User: The target is a nucleotidyltransferase from Aquificaceae: MKGLKGSKKVETLEDVKVILKELKPRLEKEYNVKEIGIFDSRIRKKQIKRGTIDILVEFYKPPTFFEFIRLENYLSETIGKKVNLISKEALESQEVPQEIAYV

The starting nanobody, numbered sequentially like the target, is: QVQLVESGGGLVQAGGSLRLSCAASGRTSSILAMGWFRQAPGKEREIVGAIRWRNGRTYYADSVRGRVTISRDYAQNTVYLQMNSLKPEDTAVYYCAALVRISSSGPGPLGVETYWGQGTQVTVSS

This is the structural model for those sequences.
């Protein structure tokens, strides 16, 4: 049990950006992450209040499915919110325009 | 903390079908995904396909796409691999695997481990 009062509370998109920026070197080395960002549109900011965060990722080399789920869990644990990880390949197959705040 | 028991392997003619099962027991609430891997003689173990446990989303390797179906019985903690149109090159030992959340502490990068079954032989005769 962590017992840490408020130390991991993530309430804003900026809180998530700070965490992702700090993690990026590790994500690049251990997970082959090329780019990572959150959907930073005015439409999306309410998602953090509900404890779910949509994160876009691009890889230098495509991960296996298990590796992808492992990364998603790592981000969820580190951010303290449920993460819905989306690969850039999956996003490009969709017709919805998105604004992304890269870190 | 998770035990996996495979069944359903055997000998089948090319063009035939086979269904593998894998039952998970133990701390099954910590399962993030289950899947099937295979290892042919002299080759590295490779993924066949997998299923995300909480929502049933599936993934298939290109070498088997269109010929296999992964499904789950969420209540029984069992994953299935239905294989159709089998080819001699599908001959391998097939392993069930589970990606299991354990602890976020320690030197492990993610608090996640992969658990493996004992494997079941599938032989496809030409």
């Amino acid at each position: 049990m962590k017992g840490l009062k408020g130390s991991k509370k993530v309430e804003t998109l900026e809180d998530v950006k700070v965490i992702l920026k700090e993690l990026k070197p590790r994500l690049e080395k251990e997970y082959n992450v090329k780019e990572i960002g959150i959907f930073d549109s005015r439409i999306r900011k309410k998602q953090i209040k509900r404890g779910t965060i949509d994160i876009l990722v691009e890889f230098y080399k495509p991960p296996t499915f298990f590796e992808f789920i492992r990364l998603e869990n790592y981000l969820s644990e580190t951010i303290g919110k449920k993460v819905n990880l989306i690969s850039k390949e999956a996003l490009e197959s969709q017709e919805v325009p998105q604004e992304i705040a890269y870190v | 903390q998770v035990q996996l028991v495979e069944s359903g392997g055997g000998l089948v003619q090319a063009g035939g079908s086979l269904r593998l099962s894998c039952a998970a027991s133990g701390r099954t609430s910590s399962i993030l995904a289950m899947g099937w891997f295979r290892q042919a003689p002299g080759k590295e173990r490779e993924i066949v396909g997998a299923i995300r446990w909480r929502n049933g989303r599936t993934y298939y390797a290109d070498s088997v796409r269109g010929r296999v179906t992964i499904s789950r019985d969420y209540a029984q903690n069992t994953v299935y691999l239905q294989m159709n149109s089998l080819k001699p090159e599908d001959t391998a030992v097939y392993y069930c695997a589970a990606l299991v959340r354990i602890s976020s502490s320690g030197p492990g990068p993610l608090g996640v481990e992969t658990y493996w079954g004992q494997g079941t032989q599938v032989t496809v005769s030409s």

All structures and binding changes here are computed predictions, unconfirmed by measurement.

Step 1 is p.Leu99Glu + p.Ser104Phe + p.Gly106Asn, in the binder's CDR3. Leu99 rests against target Phe66, Ile69 and Arg70; the other two have no stable contact. Would you keep this variant or drop it?

Reply: Drop it; predicted binding suffers badly, and no reliable pose emerges. Trading a greasy contact for a charge may be costly in this setting, but no change is tested alone.

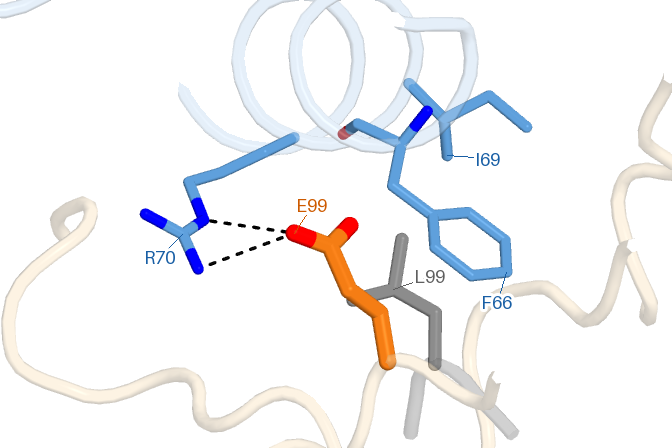
The p.Leu99Glu change beside target Phe66, Ile69 and Arg70, with the old side chain gray, the new one orange and target residues blue. The close-ups each come from a single predicted structure, whose polar contacts are dashed; the discussion ignores those that don't recur across predictions.

User: Step 2 is p.Leu99Glu + p.Arg101Ile + p.Ser104Phe. In CDR3, Arg101 forms a salt bridge with target Glu77. How would you characterise the impact on the bound state?

Reply: It is strongly destabilised in the prediction, again without a trustworthy pose. Isoleucine cannot pair with Glu77, which may contribute.

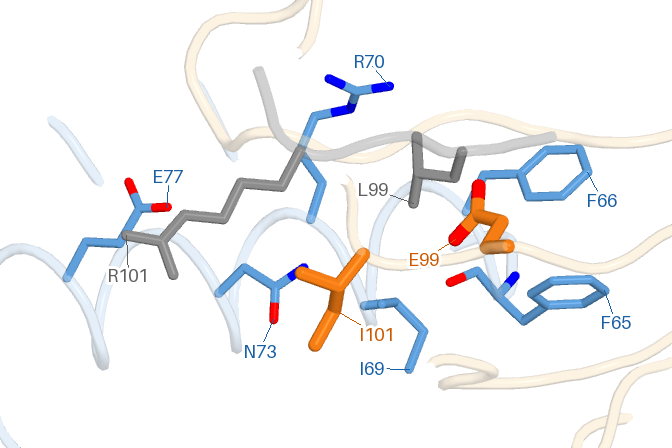
The p.Leu99Glu + p.Arg101Ile changes near target Phe66, Arg70 and Glu77.

User: Step 3 is p.Arg52Ser + p.Thr58Leu + p.Ser104Phe. In CDR2, Arg52 touches target Ile69 and pairs with Glu72, while Thr58 has no regular partner. Explain what this does to binding.

Reply: It enhances predicted binding and becomes the baseline. Ser52 still meets Ile69, while Leu58 and Phe104 graze target Phe65 and Glu77, respectively. Binder Arg57 takes over the Glu72 salt bridge, lies against Phe65 and hydrogen-bonds to target Asn84. Binder Arg54 no longer sits near the like charge of target Lys82. Shrinking residue 52 plausibly lets the loop settle better.

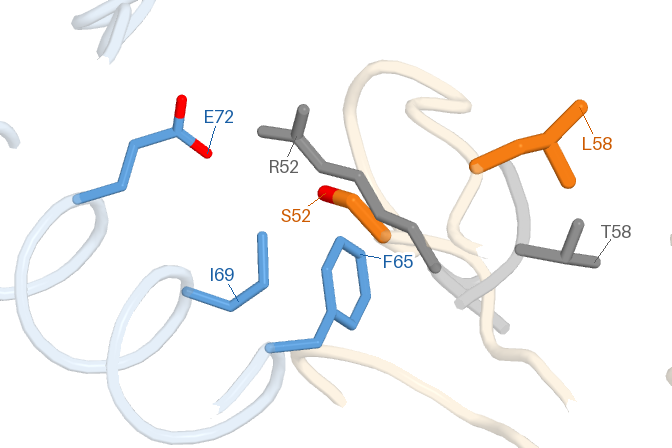
The p.Arg52Ser + p.Thr58Leu changes beside target Phe65, Ile69 and Glu72.

User: Step 4 is p.Leu99Glu + p.Ser105Arg + p.Gly106Asn. Leu99 still covers target Phe66, Ile69 and Arg70; its CDR3 companions lack lasting contacts. Does this variant lose affinity?

Reply: Yes, much predicted affinity is lost, so the baseline stays. No dependable pose is found. Glu99 is common to the losses so far, though always accompanied by other changes.

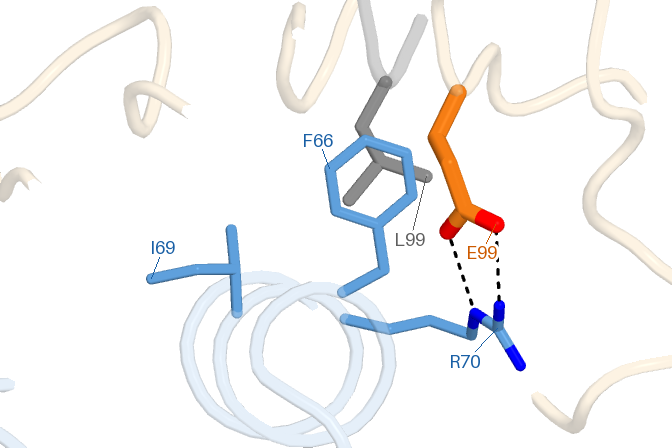
The p.Leu99Glu change beside target Phe66, Ile69 and Arg70.

User: Step 5 is p.Leu32Gln + p.Pro107Tyr + p.Pro109Arg. CDR1's Leu32 touches target Asn73. In CDR3, Pro107 lies on target Tyr74 and its backbone hydrogen-bonds to Arg26, while Pro109 brushes Arg26, Glu30, Tyr31 and Arg70. Keep or drop?

Reply: Drop it; modelled binding suffers. Gln32 retains Asn73, but Tyr107 only leans on Arg26, losing the hydrogen bond and Tyr74. Arg109 bonds to the Glu30 backbone yet approaches Arg70. Repulsion and a loop loosened by losing prolines could both matter.

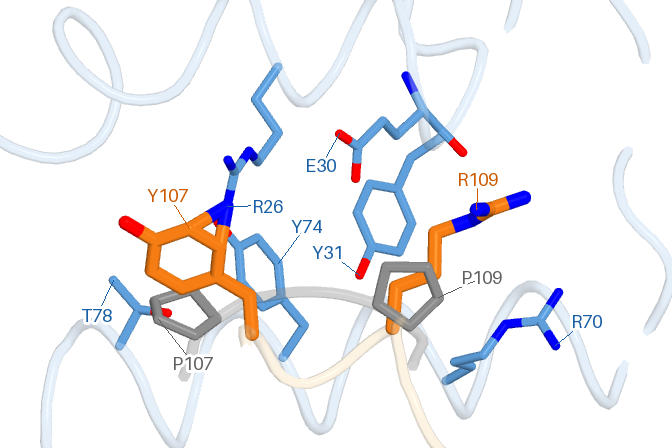
The p.Pro107Tyr + p.Pro109Arg changes near target Arg26, Glu30, Arg70 and Tyr74.

User: Step 6 is p.Arg54Asp + p.Asn55Ser + p.Phe104Ser. In CDR2, Arg54 has no consistent contact and Asn55 hydrogen-bonds to target Glu72; Phe104 skims Glu77. What is the impact on the bound state?

Reply: It is essentially unaltered in the prediction, and the baseline stands. Asp54 gains a salt bridge with target Lys82, while both serines are left without partners. Gain and loss may cancel.

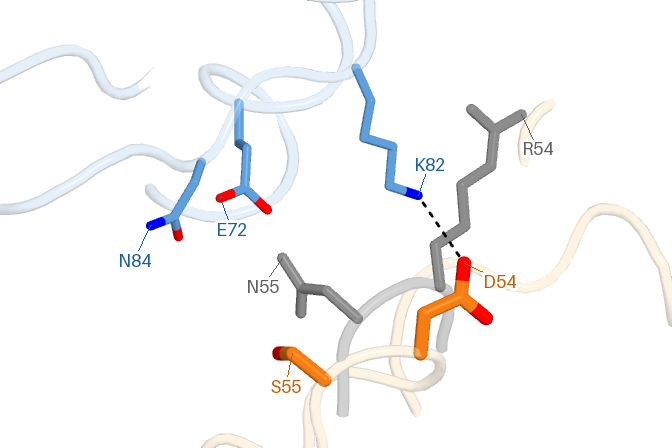
The p.Arg54Asp + p.Asn55Ser changes beside target Glu72, Lys82 and Asn84.

User: Step 7 is p.Leu32Ile + p.Ala50Gln + p.Val112Ile. Leu32 meets target Asn73, CDR2's Ala50 meets Phe65, and CDR3's Val112 meets Arg70. Explain the effect on binding.

Reply: It severely impairs predicted binding, leaving no credible pose, and is discarded. A long polar glutamine may not fit where alanine nestles against Phe65.

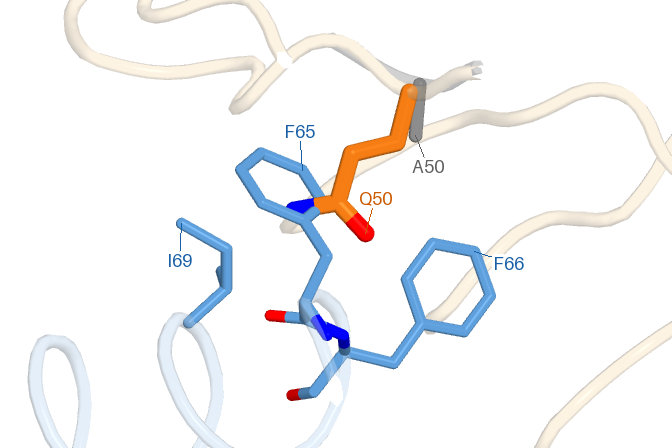
The p.Ala50Gln change overlaid on the baseline's pose, near target Phe65, Phe66 and Ile69.

User: Step 8 is p.Ser30Gly + p.Trp53Leu + p.Gly106Asn, in CDR1, CDR2 and CDR3, respectively. None of these residues steadily touches the target. Is affinity lost?

Reply: No, it gains predicted affinity and becomes the baseline. The new residues make no firm contacts either, but binder Arg54 now lies against target Glu72 and Asn73. The benefit seems indirect, perhaps through loop shape.

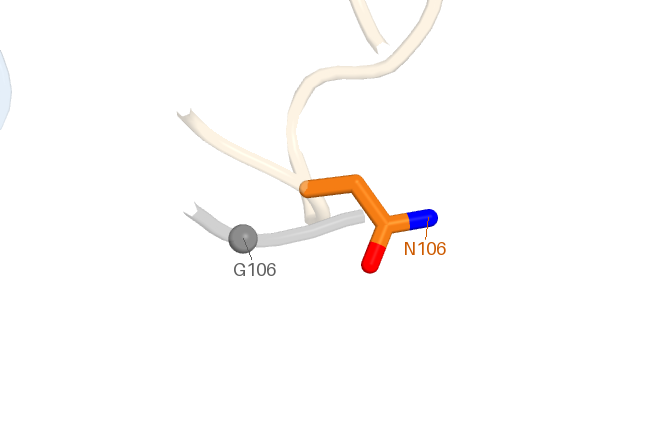
The p.Gly106Asn change, with no target residue near enough to draw.

User: Step 9 is p.Leu32Trp + p.Ala33Ile + p.Ala97Ile. Leu32 touches target Asn73, CDR1's Ala33 touches Phe66 and Ile69, and CDR3's Ala97 touches Phe66. Would you keep it?

Reply: Drop it; computed binding suffers heavily, with no convincing pose. All three side chains grow, probably crowding the snug space around Phe66 and Ile69.

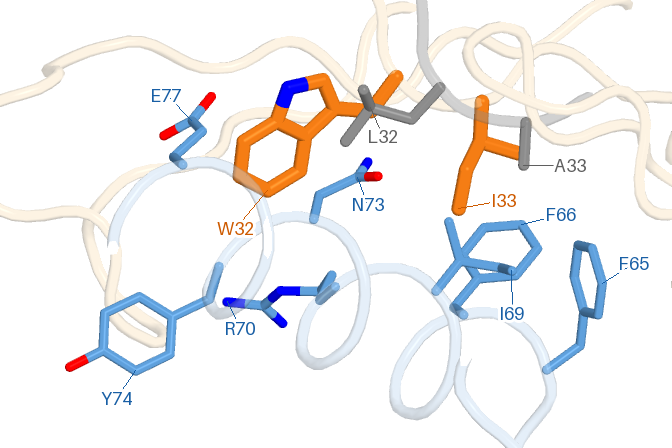
The p.Leu32Trp + p.Ala33Ile changes near target Phe66, Ile69 and Asn73.

User: Step 10 is p.Ile51Val + p.Ser52Tyr + p.Arg57Ile, all in CDR2. Ile51 grazes target Phe65 and Ser52 touches Ile69. Arg57 lies on Phe65, pairs with Glu72, and hydrogen-bonds to Asn84 and the Leu85 backbone. How does the bound state respond?

Reply: It is predicted to be greatly destabilised, with no reliable pose, so the baseline remains. Isoleucine cannot supply arginine's polar bonds, and tyrosine may overfill position 52.

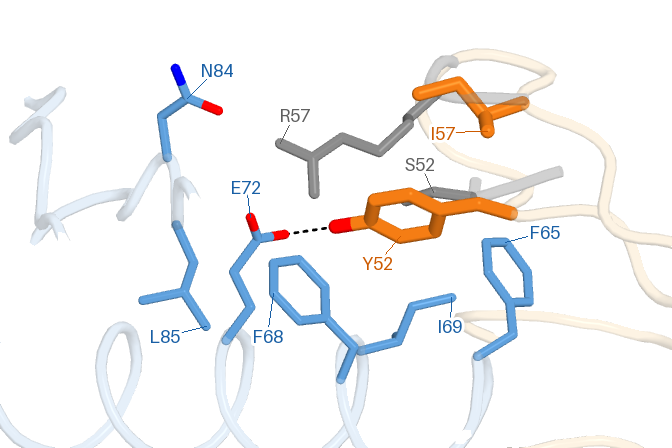
The p.Ser52Tyr + p.Arg57Ile changes near target Phe65, Ile69, Glu72 and Asn84.

User: Step 11 is p.Leu32Ile + p.Leu99Glu + p.Gly111Ile. Leu32 meets target Asn73, Leu99 covers Phe66, Ile69 and Arg70, and CDR3's Gly111 has no stable contact. Explain what happens to binding.

Reply: Predicted binding is enhanced, making this the baseline. Glu99 keeps Phe66 and forms a salt bridge with Arg70, while Ile32 reaches both Ile69 and Asn73. Ile111 has no steady partner. Binder Phe104 settles onto target Tyr74 and Glu77, and binder Arg57 onto Phe68, though a few contacts elsewhere fade. Glutamate's value apparently depends on its surroundings: Ile32 may supply the Ile69 cover that Leu99 gave.

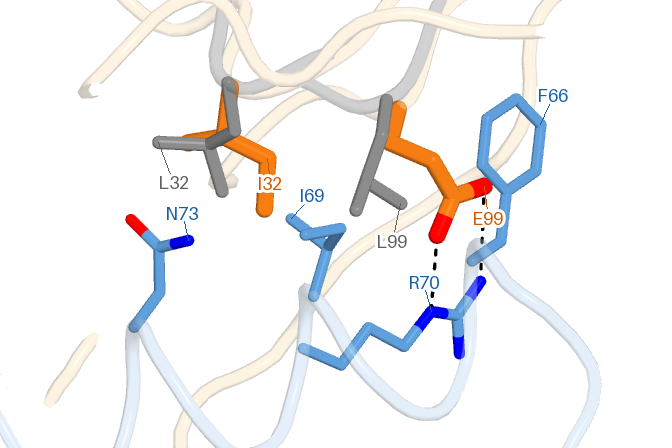
The p.Leu32Ile + p.Leu99Glu changes beside target Phe66, Ile69, Arg70 and Asn73.

User: Step 12 is p.Ala50Ile + p.Pro107Gln + p.Leu110Asn. Ala50 touches target Phe65, Pro107's backbone hydrogen-bonds to Arg26 and Tyr74, and CDR3's Leu110 rests on Asn73 and Tyr74. Does the variant lose affinity?

Reply: Yes, the predicted loss is large, no dependable pose appears, and it is set aside. Crowding at 50, a looser loop and lost hydrophobic cover on Tyr74 are all plausible causes.

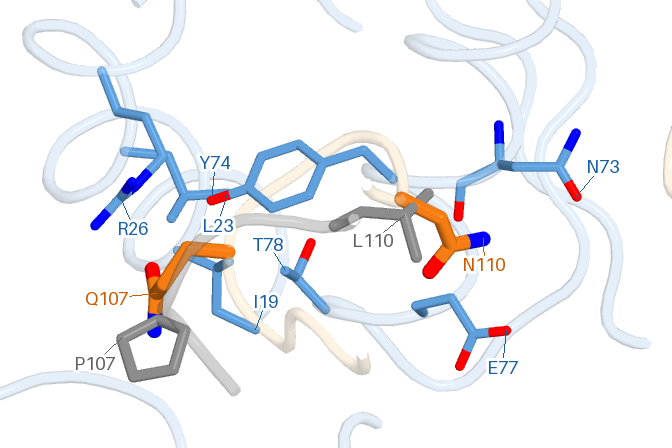
The p.Pro107Gln + p.Leu110Asn changes overlaid on the baseline's pose, near target Arg26, Asn73 and Tyr74.

User: Step 13 is p.Ser52Arg + p.Glu99Leu + p.Val112Thr. Ser52 touches target Ile69, Glu99 meets Phe66 and pairs with Arg70, and Val112 leans on Arg70. Keep or drop?

Reply: Drop it; modelled binding suffers greatly. Arg52 adds bonds to target Glu72 and Asn73, Leu99 covers Phe66, Ile69 and Arg70, and Thr112 hydrogen-bonds to Arg70. However, the Arg70 salt bridge goes, as do hydrogen bonds from binder Asn55 to Glu72 and binder Thr114 to Arg70. The new contacts seemingly displace better ones.

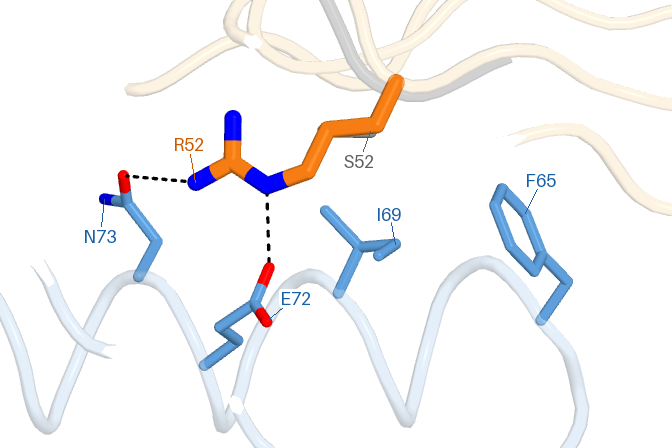
The p.Ser52Arg change beside target Phe65, Ile69, Glu72 and Asn73.

User: Step 14 is p.Leu58Thr + p.Glu99Leu + p.Asn106Gly. Leu58 brushes target Phe65, Glu99 pairs with Arg70 beside Phe66, and Asn106 skims Glu77 and Thr78. How would you characterise the bound state?

Reply: It is sharply destabilised in the prediction, without a credible pose, so the baseline holds. Like step 13, this removes Glu99, suggesting that its salt bridge now matters, though neither step isolates it.

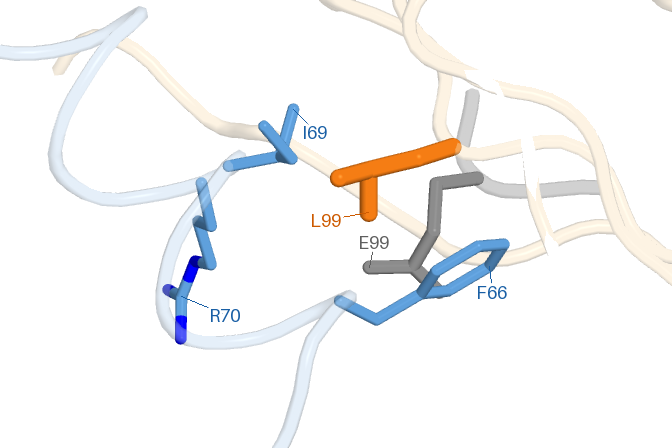
The p.Glu99Leu change beside target Phe66, Ile69 and Arg70.

User: Step 15 is p.Ile51Val + p.Arg54Gln + p.Pro107His. Ile51 grazes target Phe65, Arg54 pairs with Glu72 and bonds to the Val83 backbone, and Pro107's backbone bonds to Arg26 and Tyr74. Explain the effect on binding.

Reply: It impairs predicted binding and is not kept. Val51 still grazes Phe65. Gln54 keeps Val83 and reaches target Ser76 and Lys82 but loses the salt bridge. His107 merely brushes Arg26, and binder Phe104 slips off Tyr74 and Glu77. Since step 6 tolerates replacing Arg54, albeit on an earlier baseline, the proline may be the larger loss.

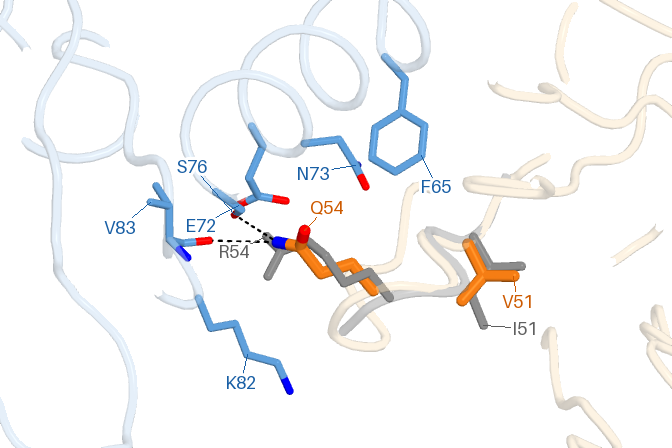
The p.Ile51Val + p.Arg54Gln changes near target Phe65, Glu72, Ser76 and Val83.

User: Step 16 is p.Ile32Ser + p.Arg57Lys + p.Thr114Gln. Ile32 touches target Ile69 and Asn73; Arg57 engages Phe65, Phe68, Glu72, Asn84 and Leu85; CDR3's Thr114 hydrogen-bonds to Arg70. Is affinity lost?

Reply: Yes, predicted affinity falls steeply, with no trustworthy pose, and the baseline stays. Lysine keeps the charge but probably cannot match arginine's flat, multi-bonding tip, and serine offers Ile69 little surface.

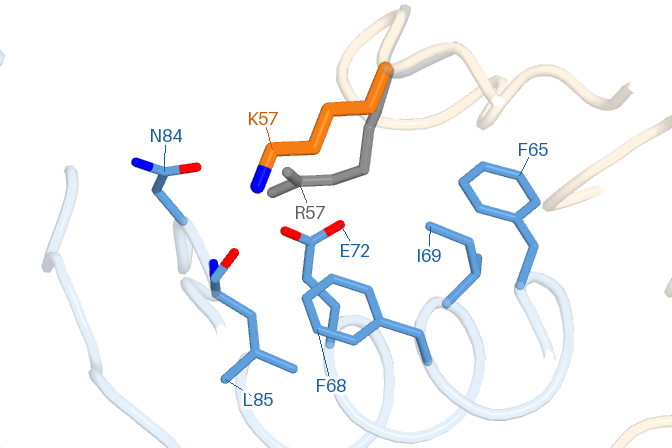
The p.Arg57Lys change overlaid on the baseline's pose, near target Phe65, Phe68, Glu72 and Asn84.

User: Step 17 is p.Arg101Lys + p.Phe104Trp + p.Gly108Arg, all in CDR3. Arg101 pairs with target Glu77, Phe104 lies across Tyr74, Glu77 and Thr78, and Gly108 skims Arg26 and Tyr74. Would you keep it?

Reply: Drop it; computed binding suffers badly. Lys101 only grazes Glu77, Trp104 retains just Glu77, and Arg108 makes no firmer contact than glycine. Binder Thr114 also loses its bond to target Arg70. The lost salt bridge and poorer aromatic fit are likely contributors.

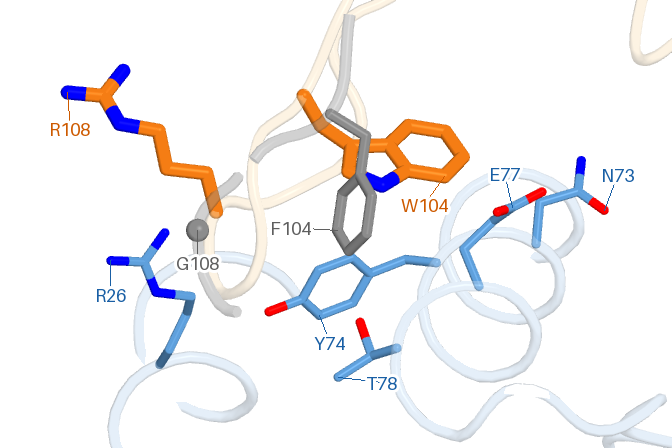
The p.Phe104Trp + p.Gly108Arg changes near target Arg26, Tyr74, Glu77 and Thr78.

User: Which design is best overall, and what does this target want?

Reply: The step 11 design, which also carries the changes from steps 3 and 8, is predicted to bind far better than the start, with moderate confidence in its interface: QVQLVESGGGLVQAGGSLRLSCAASGRTSGIIAMGWFRQAPGKEREIVGAISLRNGRLYYADSVRGRVTISRDYAQNTVYLQMNSLKPEDTAVYYCAAEVRISFSNPGPLIVETYWGQGTQVTVSS

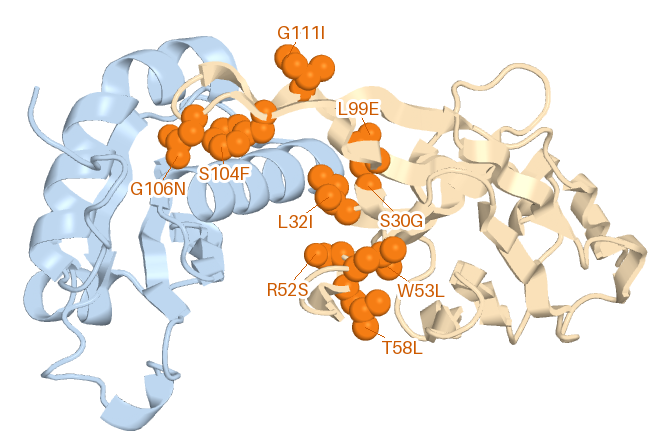
The final complex, with the target pale blue, the binder pale orange and side chains differing from the start as orange spheres.

Because changes come in groups, individual preferences are inferences. Around the target's hydrophobic Phe65, Phe66 and Ile69, the predictions favor small binder residues, Ala33, Ala50, Ser52 and Ala97, alongside Ile32, Phe37 and Tyr59.

Nearby, they favor complementary polar groups. Binder Arg57 links target Glu72, Asn84 and Leu85, supported at Glu72 by Arg54 and Asn55, and binder Arg101 pairs with target Glu77. Target Arg70 takes binder Thr114, Val112 and Glu99, although that glutamate pays off only in the design that also introduces Ile32 and Ile111. Around target Tyr74, they favor hydrophobic Phe104 and Leu110, with Pro107 presenting its backbone to Arg26 and Tyr74.

They disfavor bulk at binder positions 33, 50, 52 and 97, lysine in place of Arg57 or Arg101, replacing Pro107, and positive charge beside target Arg70.